# Fitting a helical minibinder to a mixed polar and nonpolar surface

A protein surface that scatters small nonpolar patches among charged side chains poses a double problem: a binder must cover the patches without stranding the neighboring charges away from water or a partner. Here the surface is a helical site on the Conserved Oligomeric Golgi complex subunit 6 C-terminal domain-containing protein of Gongylonema pulchrum, and the binder is a 66-residue minibinder. All structures and binding outcomes below are predictions from modeled interfaces, not measurements.

Target sequence: MDPLNQAIQISATQLHSPLDVAVYTLNCLSAVNAVIILYQFTDARLEMIKAQMDANIDVLVSEQATSILTQTGLIELYRKSAAHQASQGSLSEIAGMEPSRISSAMILFDSFLSNPDSYKLDQCVKLSDLVRERTAENVVAAYGIIYNKVADPENKYPQLSMKTVEQVGFFFFRNSVFFSFFFFFL

Starting binder: EEEEEEEKEEKSKKKRQKIRKEEFKELYAGGDEEEKEIRLEIFELTDALRDRRARRRRRRRRRRRR

The two are predicted to dock like this:
């Protein structure tokens, strides 16, 4: 029984959005973890706290990635690219994936890459670099699925002005202390 | 024997992924169905990338033990 965890969950239910719930919960669990690591608790209790922290990190990362993909026009391109099978025909002929739609989204995405600070996570400073890095990883992966489909000759796209996946990654990670580690292990 | 162990590990991974997916869905219960579907699709990508990082960490630990 973990009354402290119950108190955290009850307090979190007073918040308005899943993002705010995740930030609050993660801050609380981080403080609990810092205290618990000073004592010899069972592995099961430490694993439970770590699993709850990981779940809240994933909510933050997922919500931030969704926001970026939506505001840059990539979200529907990703959904259709990820669901597309060659048996359905050329992707460029499917509604919503016309070459003009790709080009329009690239304009919005290039603008975002020029100023990525438009979305900021203020409440969890200690973990903000980790969340930012994993959010960027999500967006780069989603972009890569779109890119690979557009680059496939069977999808019949004309030559479009698209950054490579590596170029996109460079823009997200150019000032990160994890920059070399990310590219080293690709 | 090794094949059996790998199948059990893969089965356990899929079970953990299903649990995480169900927990995520509970956060958006009662919302718009299309918005929930979009968020679940991005969460599945998030979860896949977590699994990829876990596999990379296991490979690094194996190399160090050699």
């Amino acid at each position: 029984m973990d009354p402290l965890n119950q108190a955290i969950q009850i307090s979190a239910t007073q918040l308005h959005s899943p993002l705010d719930v995740a930030v609050y919960t993660l801050n609380c669990l981080s403080a609990v973890n810092a205290v618990i690591i000073l004592y010899q608790f069972t592995d099961a209790r430490l694993e439970m706290i770590k699993a709850q922290m990981d779940a809240n990190i994933d909510v933050l990362v997922s919500e931030q990635a969704t926001s970026i993909l939506t505001q840059t026009g990539l979200i529907e391109l990703y959904r259709k690219s990820a669901a597309h099978q060659a048996s359905q025909g050329s992707l460029s002929e499917i509604a919503g994936m016309e070459p003009s739609r790709i080009s329009s989204a690239m304009i919005l995405f290039d603008s975002f890459l020029s100023n990525p600070d438009s979305y900021k996570l203020d409440q969890c400073v200690k973990l903000s670099d980790l969340v930012r890095e994993r959010t960027a990883e999500n967006v780069v992966a989603a972009y890569g699925i779109i890119y690979n489909k557009v680059a496939d000759p069977e999808n019949k796209y004309p030559q479009l002005s698209m950054k490579t996946v590596e170029q996109v990654g460079f823009f997200f990670f150019r000032n990160s202390v994890f920059f070399s580690f990310f590219f080293f292990f690709l | 024997e090794e094949e059996e162990e790998e199948e059990k590990e893969e089965k356990s991974k899929k079970k953990r992924q299903k649990i995480r997916k169900e927990e995520f869905k509970e956060l958006y219960a009662g919302g718009d169905e299309e918005e929930k579907e979009i968020r679940l699709e991005i969460f599945e990508l998030t979860d896949a990338l977590r699994d990829r990082r876990a596999r990379r960490r296991r490979r690094r630990r194996r190399r160090r033990r050699r």

Initially, binder helix 2 supplies most of the interface, while helix 1 reaches target P18, V59 and E63. Each round mutates the parent sequence, the best design so far.

## Round 1: R to A at position 60

Binder R60, in helix 2, has no lasting contact with the target. With alanine, predicted binding is essentially unchanged. A60 makes no stable contact either, suggesting that this position lies outside the interface. The parent sequence stays.

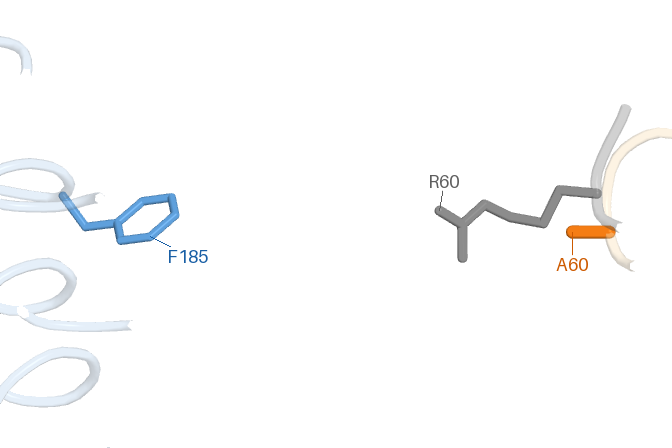
R to A at position 60 near target F185, with the old side chain gray, the new one orange and target residues blue. These views use one predicted model apiece and draw its polar contacts as dashes; a bond that most other predictions lack is treated as absent in the text.

## Round 2: I to H at position 38, L to N at position 49

In helix 2, binder I38 rests against target I75 and R79, and L49 against target E137, N138 and A141. The double mutant is predicted to bind far worse and is discarded. It has no reliable placement on the target. Lost nonpolar contact is a plausible cause, but neither mutation is tested alone.

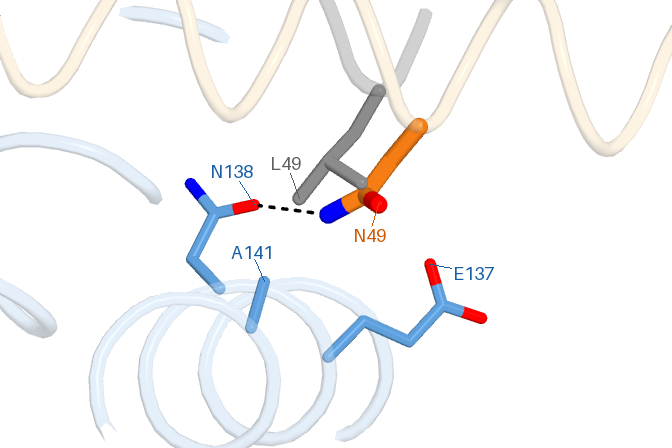
L to N at position 49, with target E137, N138 and A141.

## Round 3: Y to H at position 28, L to A at position 49

Binder Y28, in helix 1, touches target P18 and hydrogen-bonds to E63, while binder L49 covers the patch around target A141. Predicted binding is greatly reduced, and the parent sequence stands. No dependable complex emerges. Two losses involving L49 suggest that its bulk matters, although the accompanying mutations may contribute.

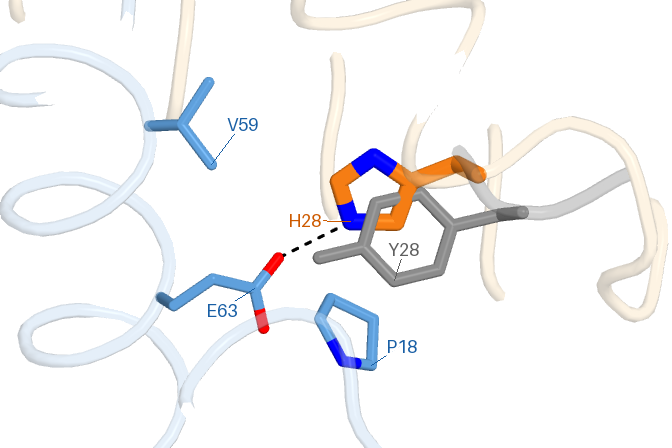
Y to H at position 28, with target P18, V59 and E63.

## Round 4: R to M at position 20

Binder R20, in helix 1, makes no persistent target contact. Methionine is predicted to strengthen binding and is carried forward. M20 lies against target A55 and V59, small nonpolar residues that probably suit its flexible, uncharged chain better than arginine. Nearby, binder K15 gains a salt bridge to target E47, and binder R16 meets target D54 and A55.

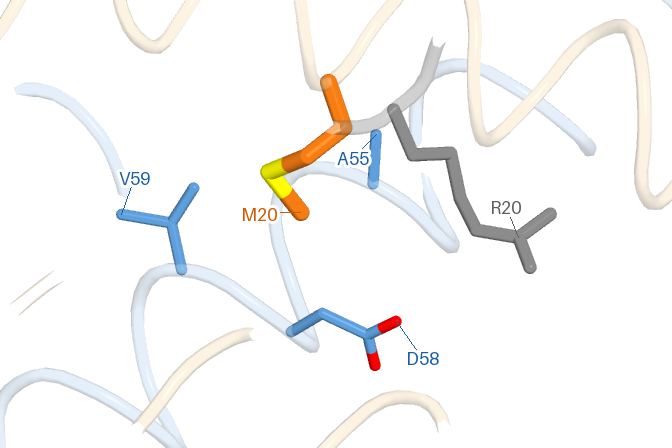
R to M at position 20, with target A55, D58 and V59.

## Round 5: K to L at position 15, F to L at position 43

Binder K15, in helix 1, pairs with target E47, and F43, in helix 2, touches target V59 and S62. The variant is a better predicted binder and becomes the parent sequence.

L15 trades the salt bridge for contact with target M48 and A51. L43 keeps the old neighbors and adds a backbone hydrogen bond to target S62, though binder M20 and L27 lose touch with target V59. Covering nonpolar surface may be worth more than an exposed ion pair, but either leucine could be responsible.

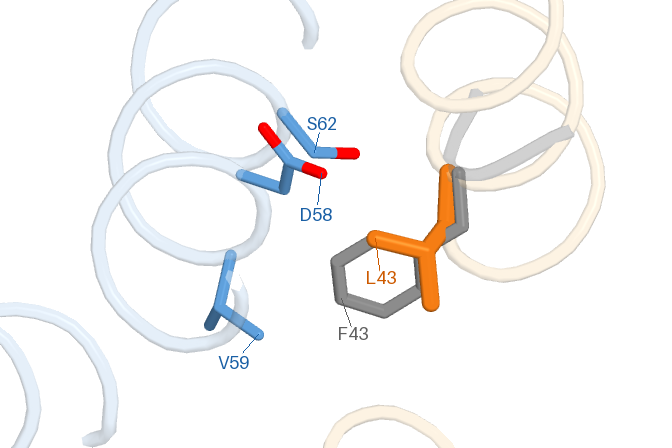
F to L at position 43, with target D58, V59 and S62.

## Round 6: E to R at position 26, L to M at position 27

In helix 1, binder E26 grazes target Q9, and L27 meets target P18 and V21. Predicted binding is about the same, so neither mutation is kept. R26 remains peripheral, while M27 exchanges target V21 for V59, apparently an even trade.

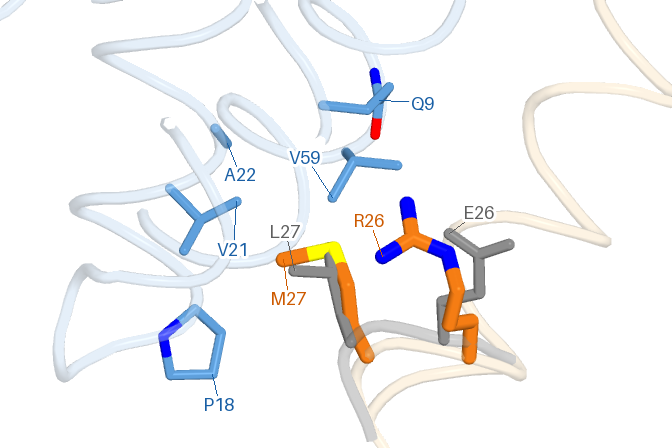
E to R at position 26 and L to M at position 27, with target Q9, P18, V21 and V59.

## Round 7: I to V at position 19

Binder I19, in helix 1, sits against target A51, Q52 and A55. The predicted effect is neutral, and isoleucine stays. V19 loses target A51, but binder M20 gains target V59 and binder F24 gains target P18 and V21, perhaps compensating.

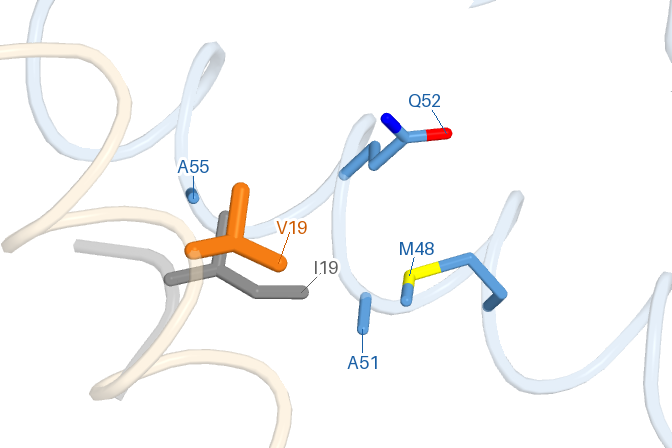
I to V at position 19, with target A51, Q52 and A55.

## Round 8: I to V at position 42, L to P at position 43

Within helix 2, binder I42 contacts target S62, I75 and Y78, and L43 contacts target V59 and S62. The pair is predicted to weaken binding sharply and is dropped. No trustworthy bound arrangement remains. Proline lacks the amide hydrogen that helical hydrogen bonding needs, making it the likelier cause.

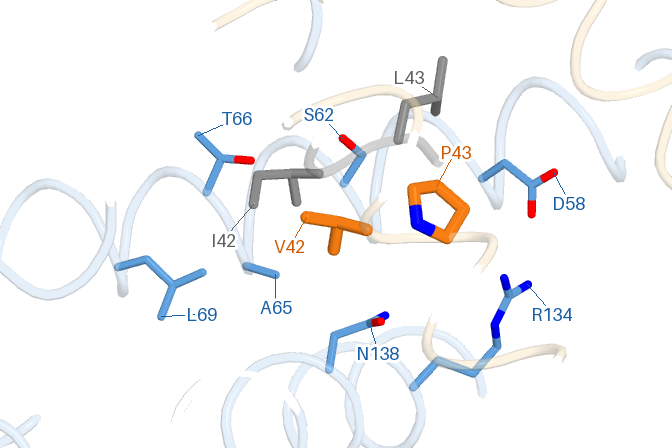
I to V at position 42 and L to P at position 43, with target D58, S62 and L69.

## Round 9: T to I at position 46, R to A at position 50

In helix 2, binder T46 touches target D58 and V61 and hydrogen-bonds to N138. Binder R50 forms salt bridges with target D54 and D58. The variant is a poorer predicted binder and is set aside. I46 adds contact with target S62 but loses the hydrogen bond, and A50 no longer reaches the aspartates. Either loss of polar pairing could explain the decline.

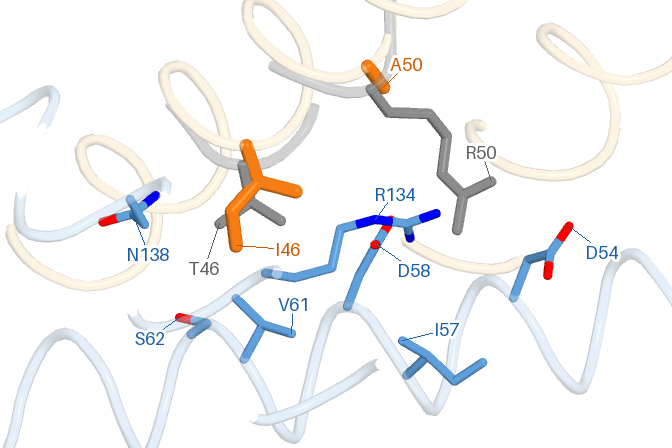
T to I at position 46 and R to A at position 50, with target D54, D58, V61 and N138.

## Round 10: E to R at position 23, Y to M at position 28

In helix 1, binder E23 hydrogen-bonds to target Q9, and Y28 to target E63. Predicted binding is roughly unchanged, and the parent sequence remains. R23 only brushes target N56 and V59, and M28 hardly reaches target E63. The old hydrogen bonds seem dispensable, unless the mutations offset each other.

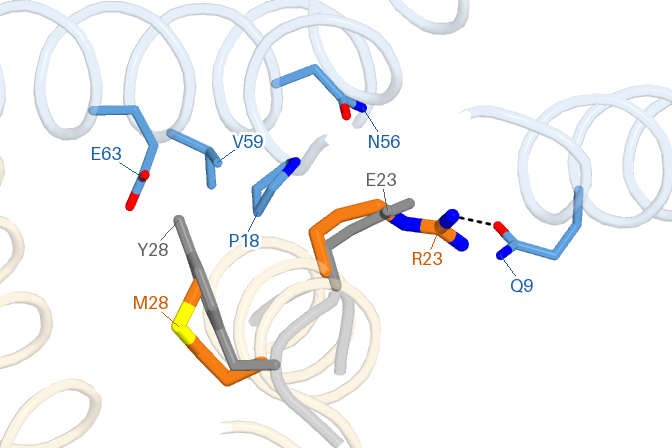
E to R at position 23 and Y to M at position 28, with target Q9, N56, V59 and E63.

## Round 11: R to N at position 39, L to F at position 49

Binder R39, in helix 2, forms a salt bridge with target E63, and L49 lies over target E137, N138 and A141. The predicted effect is strongly negative, so both mutations are rejected. N39 hydrogen-bonds to target T66 instead, F49 keeps leucine's neighbors, and binder R52 loses its salt bridge to target E137. Lost charge pairing or an awkwardly fitting ring may be responsible.

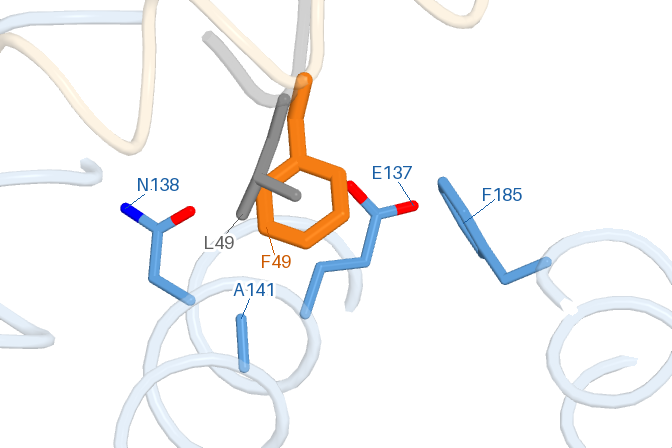
L to F at position 49, with target E137, N138, A141 and F185.

## Round 12: E to L at position 23, I to E at position 38

Binder E23 hydrogen-bonds to target Q9, while I38 leans on target I75 and R79. Predicted binding is improved, and both mutations enter the parent sequence.

L23 settles against target A55, N56 and V59, and binder M20 and L27 regain target V59. E38 retains isoleucine's contacts, though it brings a negative charge close to target E76. Fuller coverage of the nonpolar patch is the likely gain, but the mutations are not tested separately.

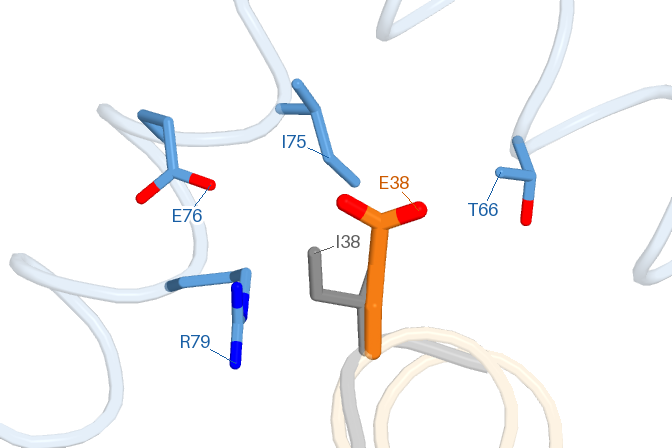
I to E at position 38, with target I75, E76 and R79.

## Round 13: I to V at position 42

Binder I42 spans target S62, I75 and Y78. With valine alone, predicted binding holds about level, and the mutation is not adopted. V42 touches only S62, so the longer reach appears unnecessary. This also points toward proline as the problem in round 8.

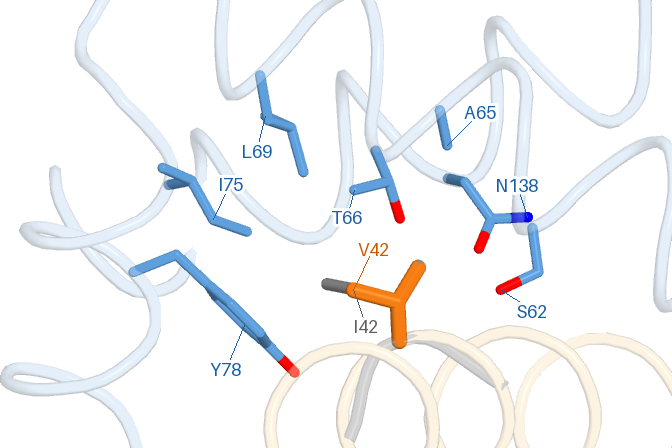
I to V at position 42, with target S62, I75 and Y78.

## Round 14: E to V at position 26, T to I at position 46

Binder E26 now lacks a stable contact, while T46 still hydrogen-bonds to target N138. The variant is predicted to bind much worse and is discarded. It cannot be placed reliably on the target. Both variants carrying I46 fare poorly, suggesting that threonine's size or hydroxyl matters, although valine could also destabilize helix 1.

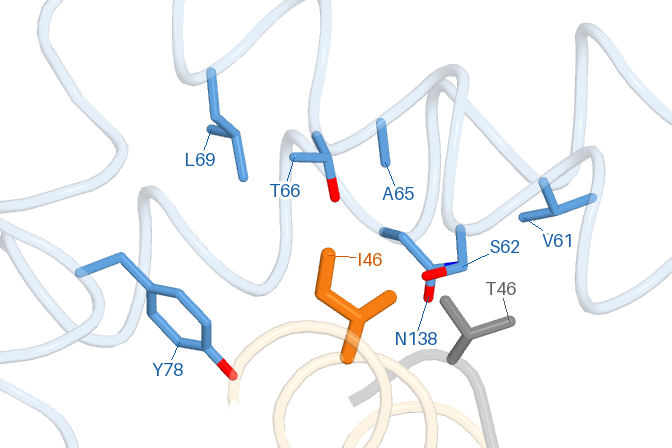
T to I at position 46, with target V61, S62 and N138.

## Round 15: I to V at position 19

In the current parent sequence, binder I19 touches target A51 and Q52. Predicted binding is again about unchanged, and isoleucine is retained. V19 keeps both contacts, so the extra methyl group probably contributes little.

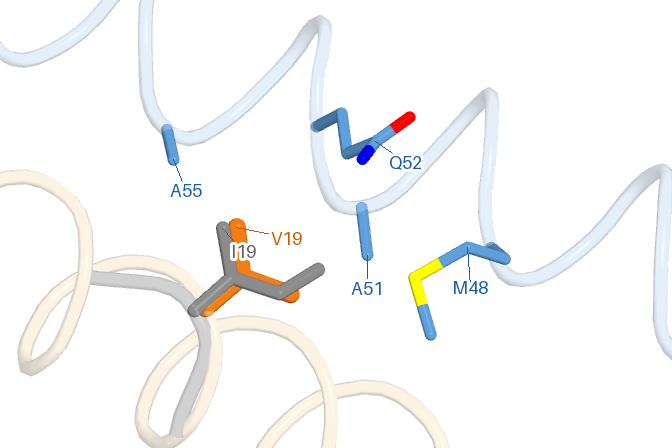
I to V at position 19, with target M48, A51, Q52 and A55.

## The resulting design

The best design is the one from round 12: EEEEEEEKEEKSKKLRQKIMKELFKELYAGGDEEEKEERLEILELTDALRDRRARRRRRRRRRRRR

It carries K to L at position 15, R to M at position 20, E to L at position 23, I to E at position 38 and F to L at position 43. Its interface is modeled with confidence, and it is predicted to bind far better than the starting binder.

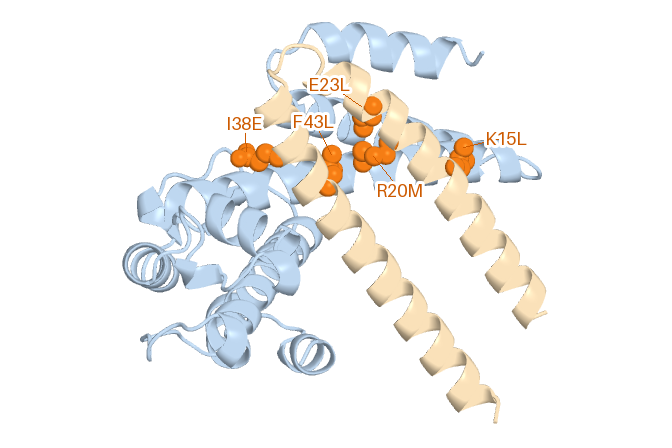
The whole final complex, with the target pale blue, the binder pale orange and side chains that differ from the start as orange spheres.

## What this target wants from a binder

On helix 1, the predictions favor nonpolar side chains at binder positions 15, 20 and 23, covering target M48, A51, A55 and V59. Only M20 has its benefit shown in isolation.

On helix 2, they favor mixed chemistry: leucine at binder positions 43 and 49, threonine at 46 facing target N138, and arginines at 39 and 50 pairing with target E63, D54 and D58. These preferences are inferred from paired mutations. Binder positions 19 and 42 tolerate valine, and position 38 accepts glutamate alongside L23.

The predictions argue against putting proline within helix 2, replacing L49 with a polar, tiny or aromatic residue, or exchanging T46 and R50 for nonpolar side chains. They favor extending nonpolar contact where the target is itself nonpolar, while keeping the polar partnerships of helix 2.